The surface we are looking at is mostly helical, a patch of hydrophobic side chains interspersed with polar and charged ones. It belongs to a SKP1 component POZ domain-containing protein from Lotus japonicus, possibly just one domain of that protein, and the binder covering it is a nanobody of 118 residues.

Here is the target: MASPSLSKEMKAVEIFIDDDDKAFIIPLPEVSSQDLVKIIEYCKQRRTAANAKDFDAEFAKALNNKELLSLIAAANYLNMADLLDLLSQCIVDRV

And here is the starting nanobody: QVQLVESGGGLVRPGGSLRLSCAASGSIVDFFLMGWYRQAPGKQRELVARIVFDRHTKYADSVKGRFTISRDNAKNAVYLQMNSLKPEDTAVYYCNAIPADPSLPEYWGQGTQVTVSS

Predicted starting complex, target first:
């Protein structure tokens, strides 16, 4: 099944999604499958959100501290600066 | 086990400079965030500056352009260069760090006094 295009914030996922000929699964051993699923859904849903800032706030609010720290590490590994800023601010506000 | 140790506080004239340092002793803990808070007598503790990993900084509006936070990840150390100090900067400055491991709590230093006075 051909994958839709993802946002520019996620270079590794772009490689995986931009292959029109066939889907590739890029091994990301530093990113858990659970975190990867959350990141992919974030990117897909944010693209269609009526208000990106409201979507970002609700996404971050739904995560507990364990999930936030895990995604922060993943976002840092994937060089997703905007997501990293969002998640980092959220954990700072909770502590 | 892990302790944050601040240094570099002291007495300085208005317009002067100080550099605060904070290092983690026992340094087997990776911190994703390190920063500085301050508390003046009778006031609430407030954020001064923080840095996420070694790239994303945030500053209180009252210190922007005068203070610079930096970090040495290899030493688990964070620094605060304070220039153009004002009497309003007088406070106890606390180092803060948040571990990358979600099972560990945040850590605070004991504080270092900064006094800006004629």
């Amino acid at each position: 099944m051909a994958s839709p295009s993802l946002s520019k914030e996620m270079k590794a996922v772009e490689i995986f999604i931009d292959d029109d000929d066939k889907a590739f699964i890029i091994p990301l051993p530093e990113v858990s499958s659970q975190d990867l699923v959350k990141i992919i859904e974030y990117c897909k849903q944010r693209r269609t959100a009526a208000n990106a800032k409201d979507f970002d706030a609700e996404f971050a609010k739904a995560l507990n501290n364990k999930e936030l720290l895990s995604l922060i590490a993943a976002a840092n590994y994937l060089n997703m600066a905007d997501l990293l800023d969002l998640l980092s601010q959220c954990i700072v506000d909770r502590v | 086990q892990v302790q944050l140790v601040e240094s570099g506080g002291g007495l300085v004239r208005p317009g002067g400079s100080l550099r605060l340092s904070c290092a983690a002793s026992g340094s087997i803990v990776d911190f994703f965030l390190m920063g500085w808070y301050r508390q003046a007598p009778g006031k609430q503790r407030e954020l001064v500056a923080r840095i996420v990993f070694d790239r994303h900084t945030k500053y209180a509006d009252s210190v922007k352009g005068r203070f610079t936070i930096s970090r040495d990840n290899a030493k688990n150390a964070v620094y605060l260069q304070m220039n153009s100090l004002k009497p309003e900067d007088t406070a106890v400055y606390y180092c803060n760090a948040i571990p990358a491991d979600p099972s560990l709590p945040e850590y605070w230093g004991q504080g270092t006094q900064v006094t800006v006075s004629s």

Numbering runs sequentially along each chain, with no antibody scheme. Every structure and outcome you will see is a computed prediction, untested by experiment.

At the start, the binder's CDR1 sets F32 against the target's L69, I72 and I91. CDR2 brings F53 and H56 into contact and makes hydrogen bonds through R50, R55 and K58, while CDR3 contributes P102 and E106. Edits are always to the binder, and each variant is built on the best design so far, the current lead.

We begin with R50->K/E106->L. In the binder, R50 hydrogen-bonds to the target's Q89, and E106 rests against its V95. The prediction is a binder likely looser than the current lead. No reliable pose emerges, so there are no new contacts to read. Lysine keeps the charge but lacks arginine's broad hydrogen-bonding head, which may matter, though either edit could be responsible.

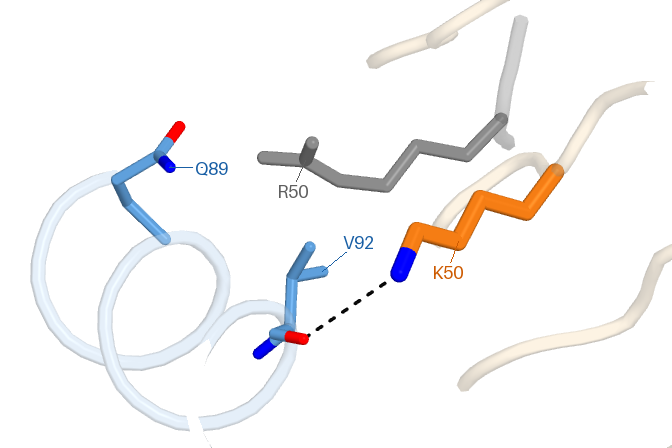
R50->K near target Q89 and V92, with the old side chain in gray, the new one in orange and the target's residues in blue. Throughout, dashed lines are the polar contacts of just the one model drawn; some don't hold up in repeat predictions, and the text doesn't count them.

Next comes F53->G/I98->L. F53 lies against the target's I72 and N76, while I98, in CDR3, only grazes V95. This binder is predicted to stick worse than the current lead, and its placement is uncertain. Glycine removes the whole side chain, so lost packing is a plausible cause.

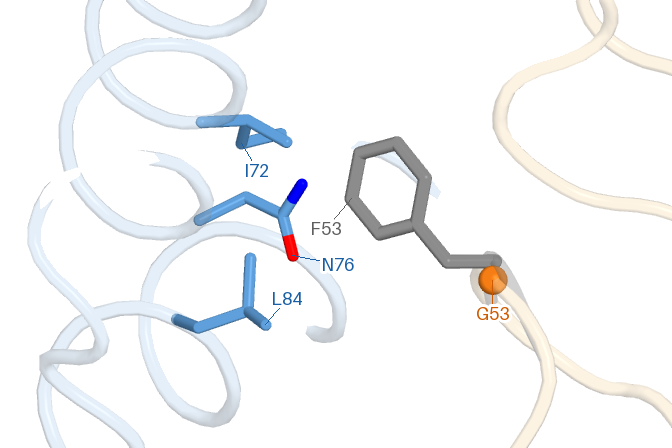
F53->G with target I72, N76 and L84, the variant superimposed on the earlier design's pose.

Now take F32->Y/P102->L. F32 sits on the target's hydrophobic cluster of L69, I72 and I91, and P102 touches K66 and L69. The computed call on binding is neutral, so the lead stays. Y32 keeps the same partners, while L102 meets N65, L69 and I91. Leucine suits those last two nonpolar neighbors, but the pair brings no net gain.

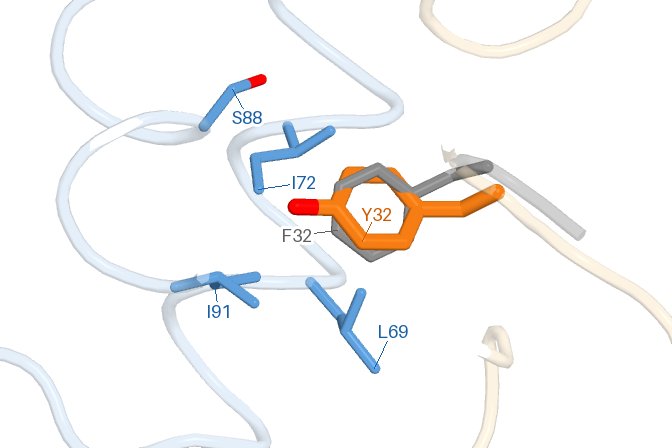
F32->Y beside target L69, I72, S88 and I91.

R50->Y/I98->L replaces the arginine bonded to the target's Q89 and the isoleucine brushing V95. With these edits, the nanobody is expected to bind more loosely. The model cannot settle on a pose, and since I98->L has appeared only in company, we cannot divide the blame.

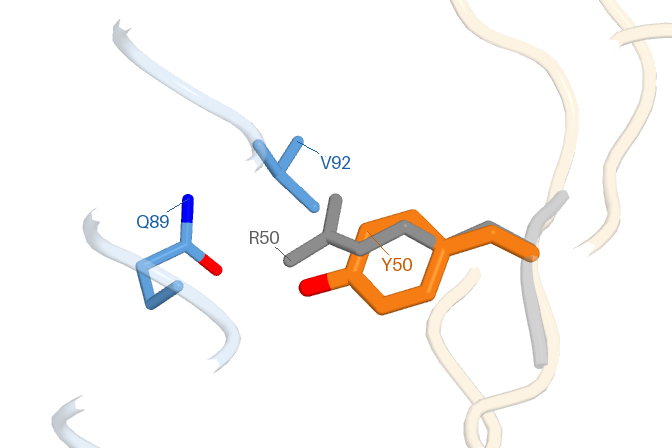
R50->Y with target Q89 and V92, the variant superimposed on the earlier design's pose.

F53->L, on its own, replaces the ring that covers the target's I72 and N76. This variant is expected to fall short of the current lead, and it has no dependable pose. Leucine is still hydrophobic, so the position seems to need something more, perhaps the broad, flat face of phenylalanine.

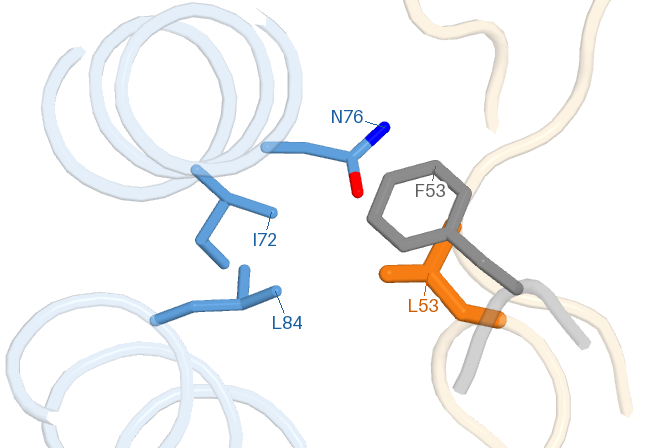
F53->L among target I72, N76 and L84.

In R50->G/E106->N, the residues that meet the target's Q89 and V95 both get shorter. The forecast is looser binding than the current lead's. Again the placement is unresolved. Glycine cannot make arginine's side-chain hydrogen bond and asparagine has less reach than glutamate, so either might cost contact.

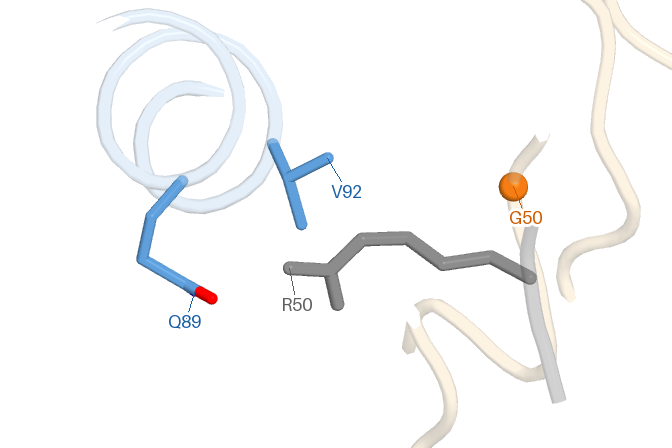
R50->G facing target Q89 and V92.

L33->I changes a CDR1 residue that makes only glancing contact with the target's V92. This binder is modelled as holding on less well than the current lead. With no trustworthy pose, contacts cannot explain it. One possibility is that branching closer to the backbone disturbs the loop.

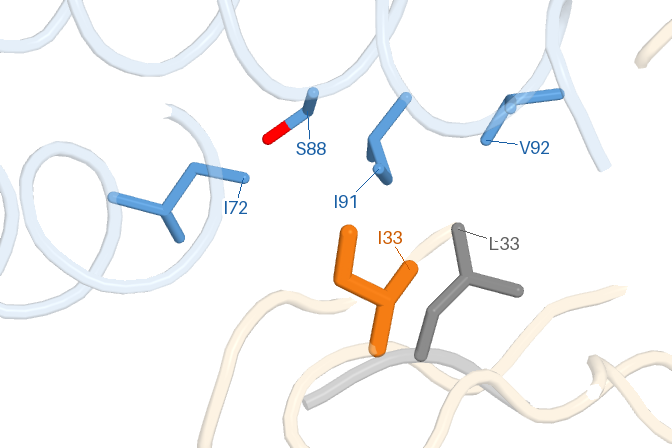
L33->I near target I72, S88, I91 and V92.

We return to F32->Y, now alone, adding a hydroxyl to the ring on the target's L69, I72 and I91. The predicted effect on binding is unfavorable, and the pose is uncertain. A polar tip may fit poorly in this nonpolar cluster. That suggests P102->L was offsetting a cost when the two came together.

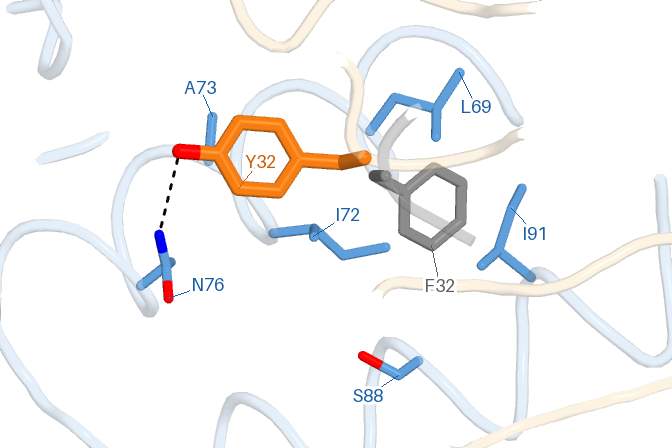
F32->Y surrounded by target L69, I72, A73, N76, S88 and I91.

P102->E/E106->Q edits CDR3, at the proline on the target's K66 and L69 and the glutamate on V95. Once these edits are in, the binder is predicted to bind far more tightly, and it becomes the current lead. E102 makes a backbone hydrogen bond to N65 and rests on K66, while Q106 stays on V95. The binder's R55 loses its bond to N79, but its L104, unedited, now settles against the target's N65, L69 and I91.

Replacing proline frees the backbone and restores an amide hydrogen, which may let the loop bring L104 onto the hydrophobic patch. Glutamate also complements the nearby lysine. Still, neither edit is isolated, so the credit belongs to the pair.

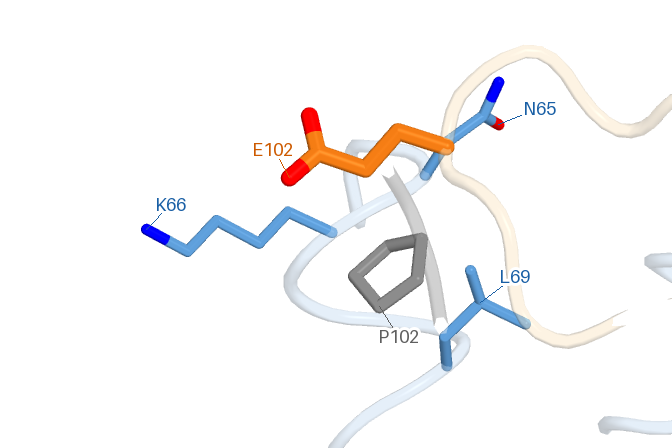
P102->E alongside target N65, K66 and L69.

On that background comes K58->N/P99->S. K58 hydrogen-bonds to the target's Q89, while P99, in CDR3, has no lasting contact. This variant is expected to surpass the current lead, and both edits carry forward. N58 bonds to the target's D85, as does the binder's H56, and L33 gains contact with V92. Meanwhile R50 gives up a salt bridge to D85 and its packing against Q89, and V52 leaves L84. The rearranged bonds around D85 may explain the gain, though S99, still out of contact, could act through loop shape.

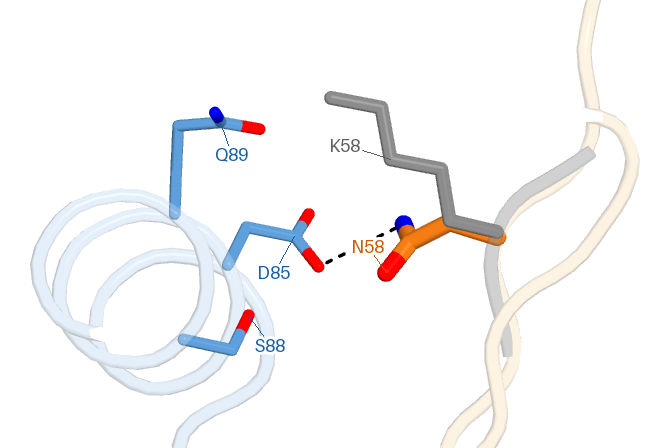
K58->N near target D85, S88 and Q89.

Consider F53->L/L104->M. In the current lead, F53 covers the target's I72, A73 and N76, and L104 spans N65, L69, I91, R94 and V95. The prediction is a much looser binder. M104 keeps all those partners, but L53 retains only N76, and new contacts from the binder's V52 to I72 and I98 to V92 do not compensate. The missing ring is the likelier cause, since F53->L also fares worse alone.

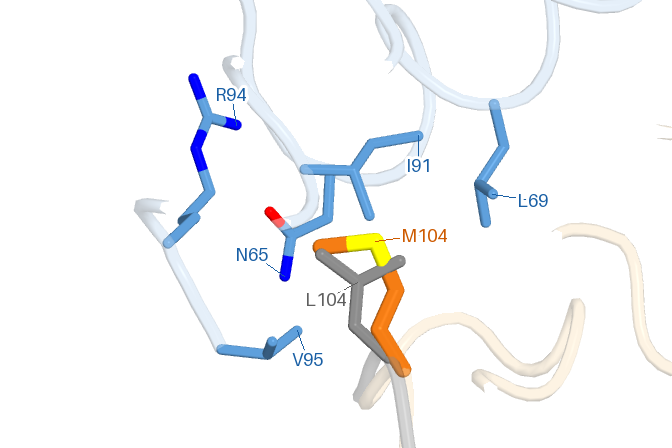
L104->M against target N65, L69, I91, R94 and V95.

F53->S/H56->L replaces that same ring along with the histidine that lies on the target's A81 and L84 and bonds to D85. This binder is predicted to stick far worse than the current lead. S53 just skims N76, and L56 touches L84 and D85 with no hydrogen bond. The binder's L33 also leaves S88 and V92, and L104 leaves R94. The edits seem mismatched both ways, with a small polar group facing hydrophobic surface and a hydrocarbon facing an acid.

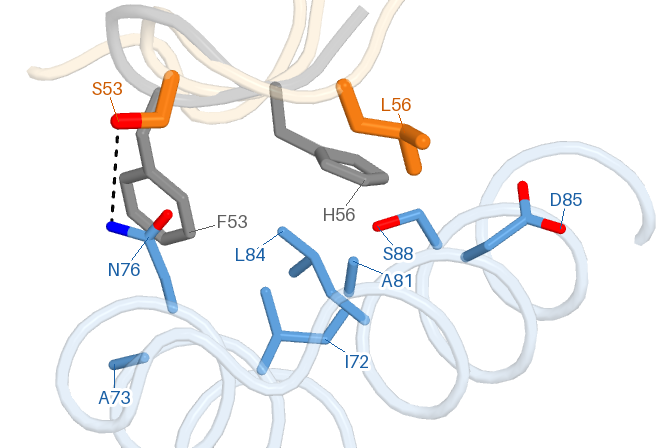
H56->L and F53->S with target I72, A73, N76, A81, L84, D85 and S88.

F32->Y/F53->Y adds a hydroxyl to each of the rings flanking the target's I72. The computed verdict on binding is strongly unfavorable. Y32 keeps its partners, but Y53 holds A73 and N76 while losing I72. The binder's L33 comes off S88 and V92, although V52 gains L84 and H56 presses against D85. The hydroxyls may be hard to accommodate here, but only the one at 32 has been examined alone.

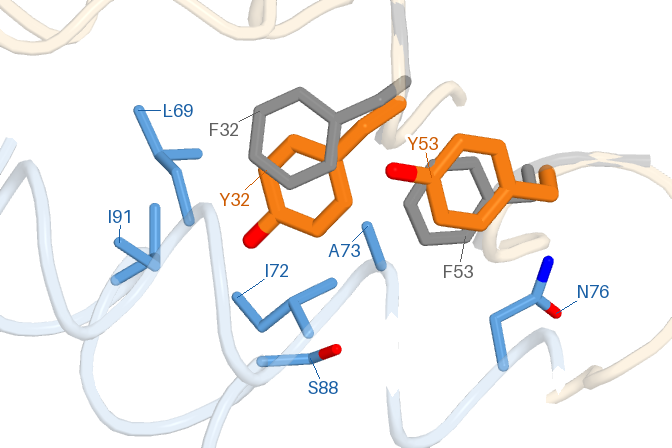
F32->Y and F53->Y with target L69, I72, A73, N76, S88 and I91.

Now R50->N/H56->Y. R50 bonds to the target's Q89 and leans on V92, while H56 engages A81, L84 and D85. With this pair, the nanobody is expected to bind much more loosely. N50 scarcely reaches V92. Y56 lies along D85, S88 and Q89, trading the D85 hydrogen bond for one to Q89. The binder's V52 and R55 pick up contacts, but F32 loses I72, L33 loses S88 and F53 loses A73. The larger ring may be pulling the binder off its hydrophobic footing.

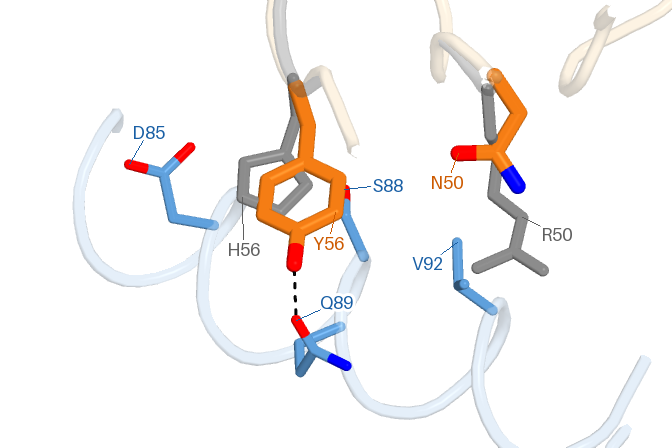
H56->Y and R50->N with target D85, S88, Q89 and V92, the old binder superimposed on the new pose.

R50->L/H56->K revisits the same residues, with their hydrogen bonds to the target's Q89 and D85. This variant is expected to fall far short of the current lead, and no convincing pose is found. Lysine could in principle pair with D85, but may not reproduce the way histidine's ring also fits against A81 and L84.

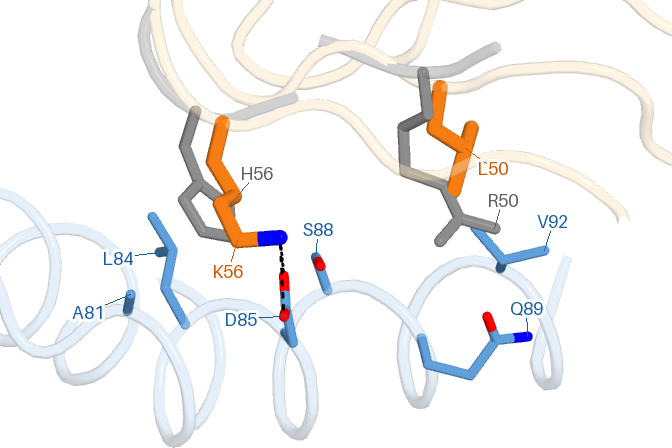
H56->K and R50->L with target A81, L84, D85, S88, Q89 and V92.

R50->I/A100->S changes the arginine on the target's Q89 and V92, and a CDR3 alanine that lightly touches L69. The prediction is binding on par with the current lead, which stays in place. I50 keeps V92 without the Q89 bond, and S100 still only brushes L69. The binder's L33 loses V92, and L104 loses I91 and R94. So arginine looks replaceable in this background, perhaps because isoleucine preserves the nonpolar contact.

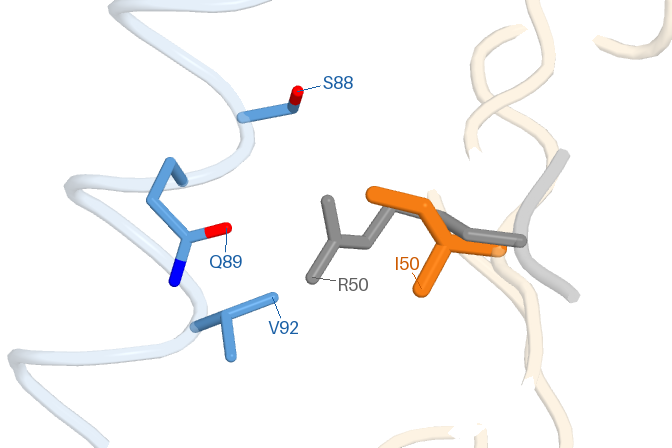
R50->I beside target S88, Q89 and V92.

F32->V puts a small, branched side chain in place of the ring on the target's L69, I72 and I91. This binder is predicted to stick better than the current lead, and takes over. V32 keeps the same partners, and the binder's V52 now reaches I72, though L33 lets go of V92. The gain belongs to this one edit. A compact nonpolar group probably nestles into the cluster more easily, which also fits tyrosine's showing here.

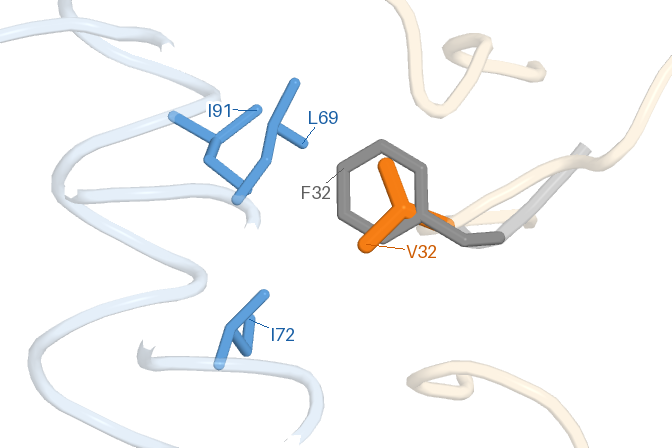
F32->V against target L69, I72 and I91.

F53->T/I98->N replaces the ring on the target's I72, A73 and N76 and the isoleucine that now sits on I91 and V95. The computed effect on binding is heavily unfavorable. The pose shifts, T53 keeps only N76, and N98 hardly meets L69. The binder's V32 trades I91 for A73, L33 leaves S88, and R55 loses a bond to the backbone of N76. E102 gains a salt bridge to K66, but that apparently cannot repay the lost hydrophobic packing.

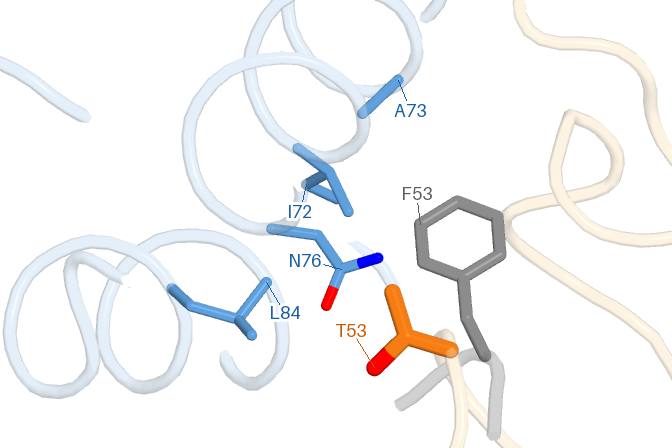
F53->T near target I72, A73, N76 and L84.

The best design overall is therefore the one carrying F32->V/K58->N/P99->S/P102->E/E106->Q. It is predicted to bind far better than the start, with a confidently modelled interface.

Here is its sequence: QVQLVESGGGLVRPGGSLRLSCAASGSIVDFVLMGWYRQAPGKQRELVARIVFDRHTNYADSVKGRFTISRDNAKNAVYLQMNSLKPEDTAVYYCNAISADESLPQYWGQGTQVTVSS

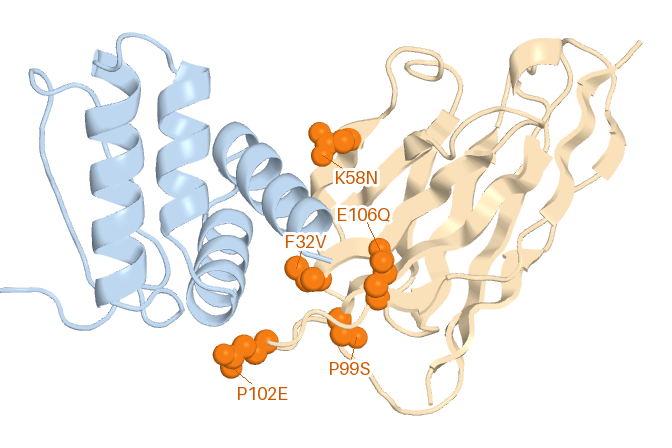
The whole final complex, with the target in pale blue, the binder in pale orange and the side chains that differ from the start as orange spheres.

So what does this target want? The predictions favor close, nonpolar coverage of its L69, I72, I91 and V95. On the binder, that means a compact valine at 32, leucine at 33, phenylalanine at 53, isoleucine at 98, and a CDR3 that lays L104 across the patch, a contact that arrives with E102 and Q106 together.

Around that core, they favor well-placed hydrogen bonds: H56 and N58 to the target's D85, and a backbone bond between the binder's E102 and the target's N65. Position 50 tolerates isoleucine, at least alongside S100, though no replacement tried there comes out ahead of arginine.

They argue against tyrosine at 32, isoleucine at 33, and giving up F53 or H56. Every variant that replaces either of those two is predicted to bind worse, although only F53->L is tried alone. And a new salt bridge or hydrogen bond looks like a poor trade when it comes with a loss of hydrophobic fit.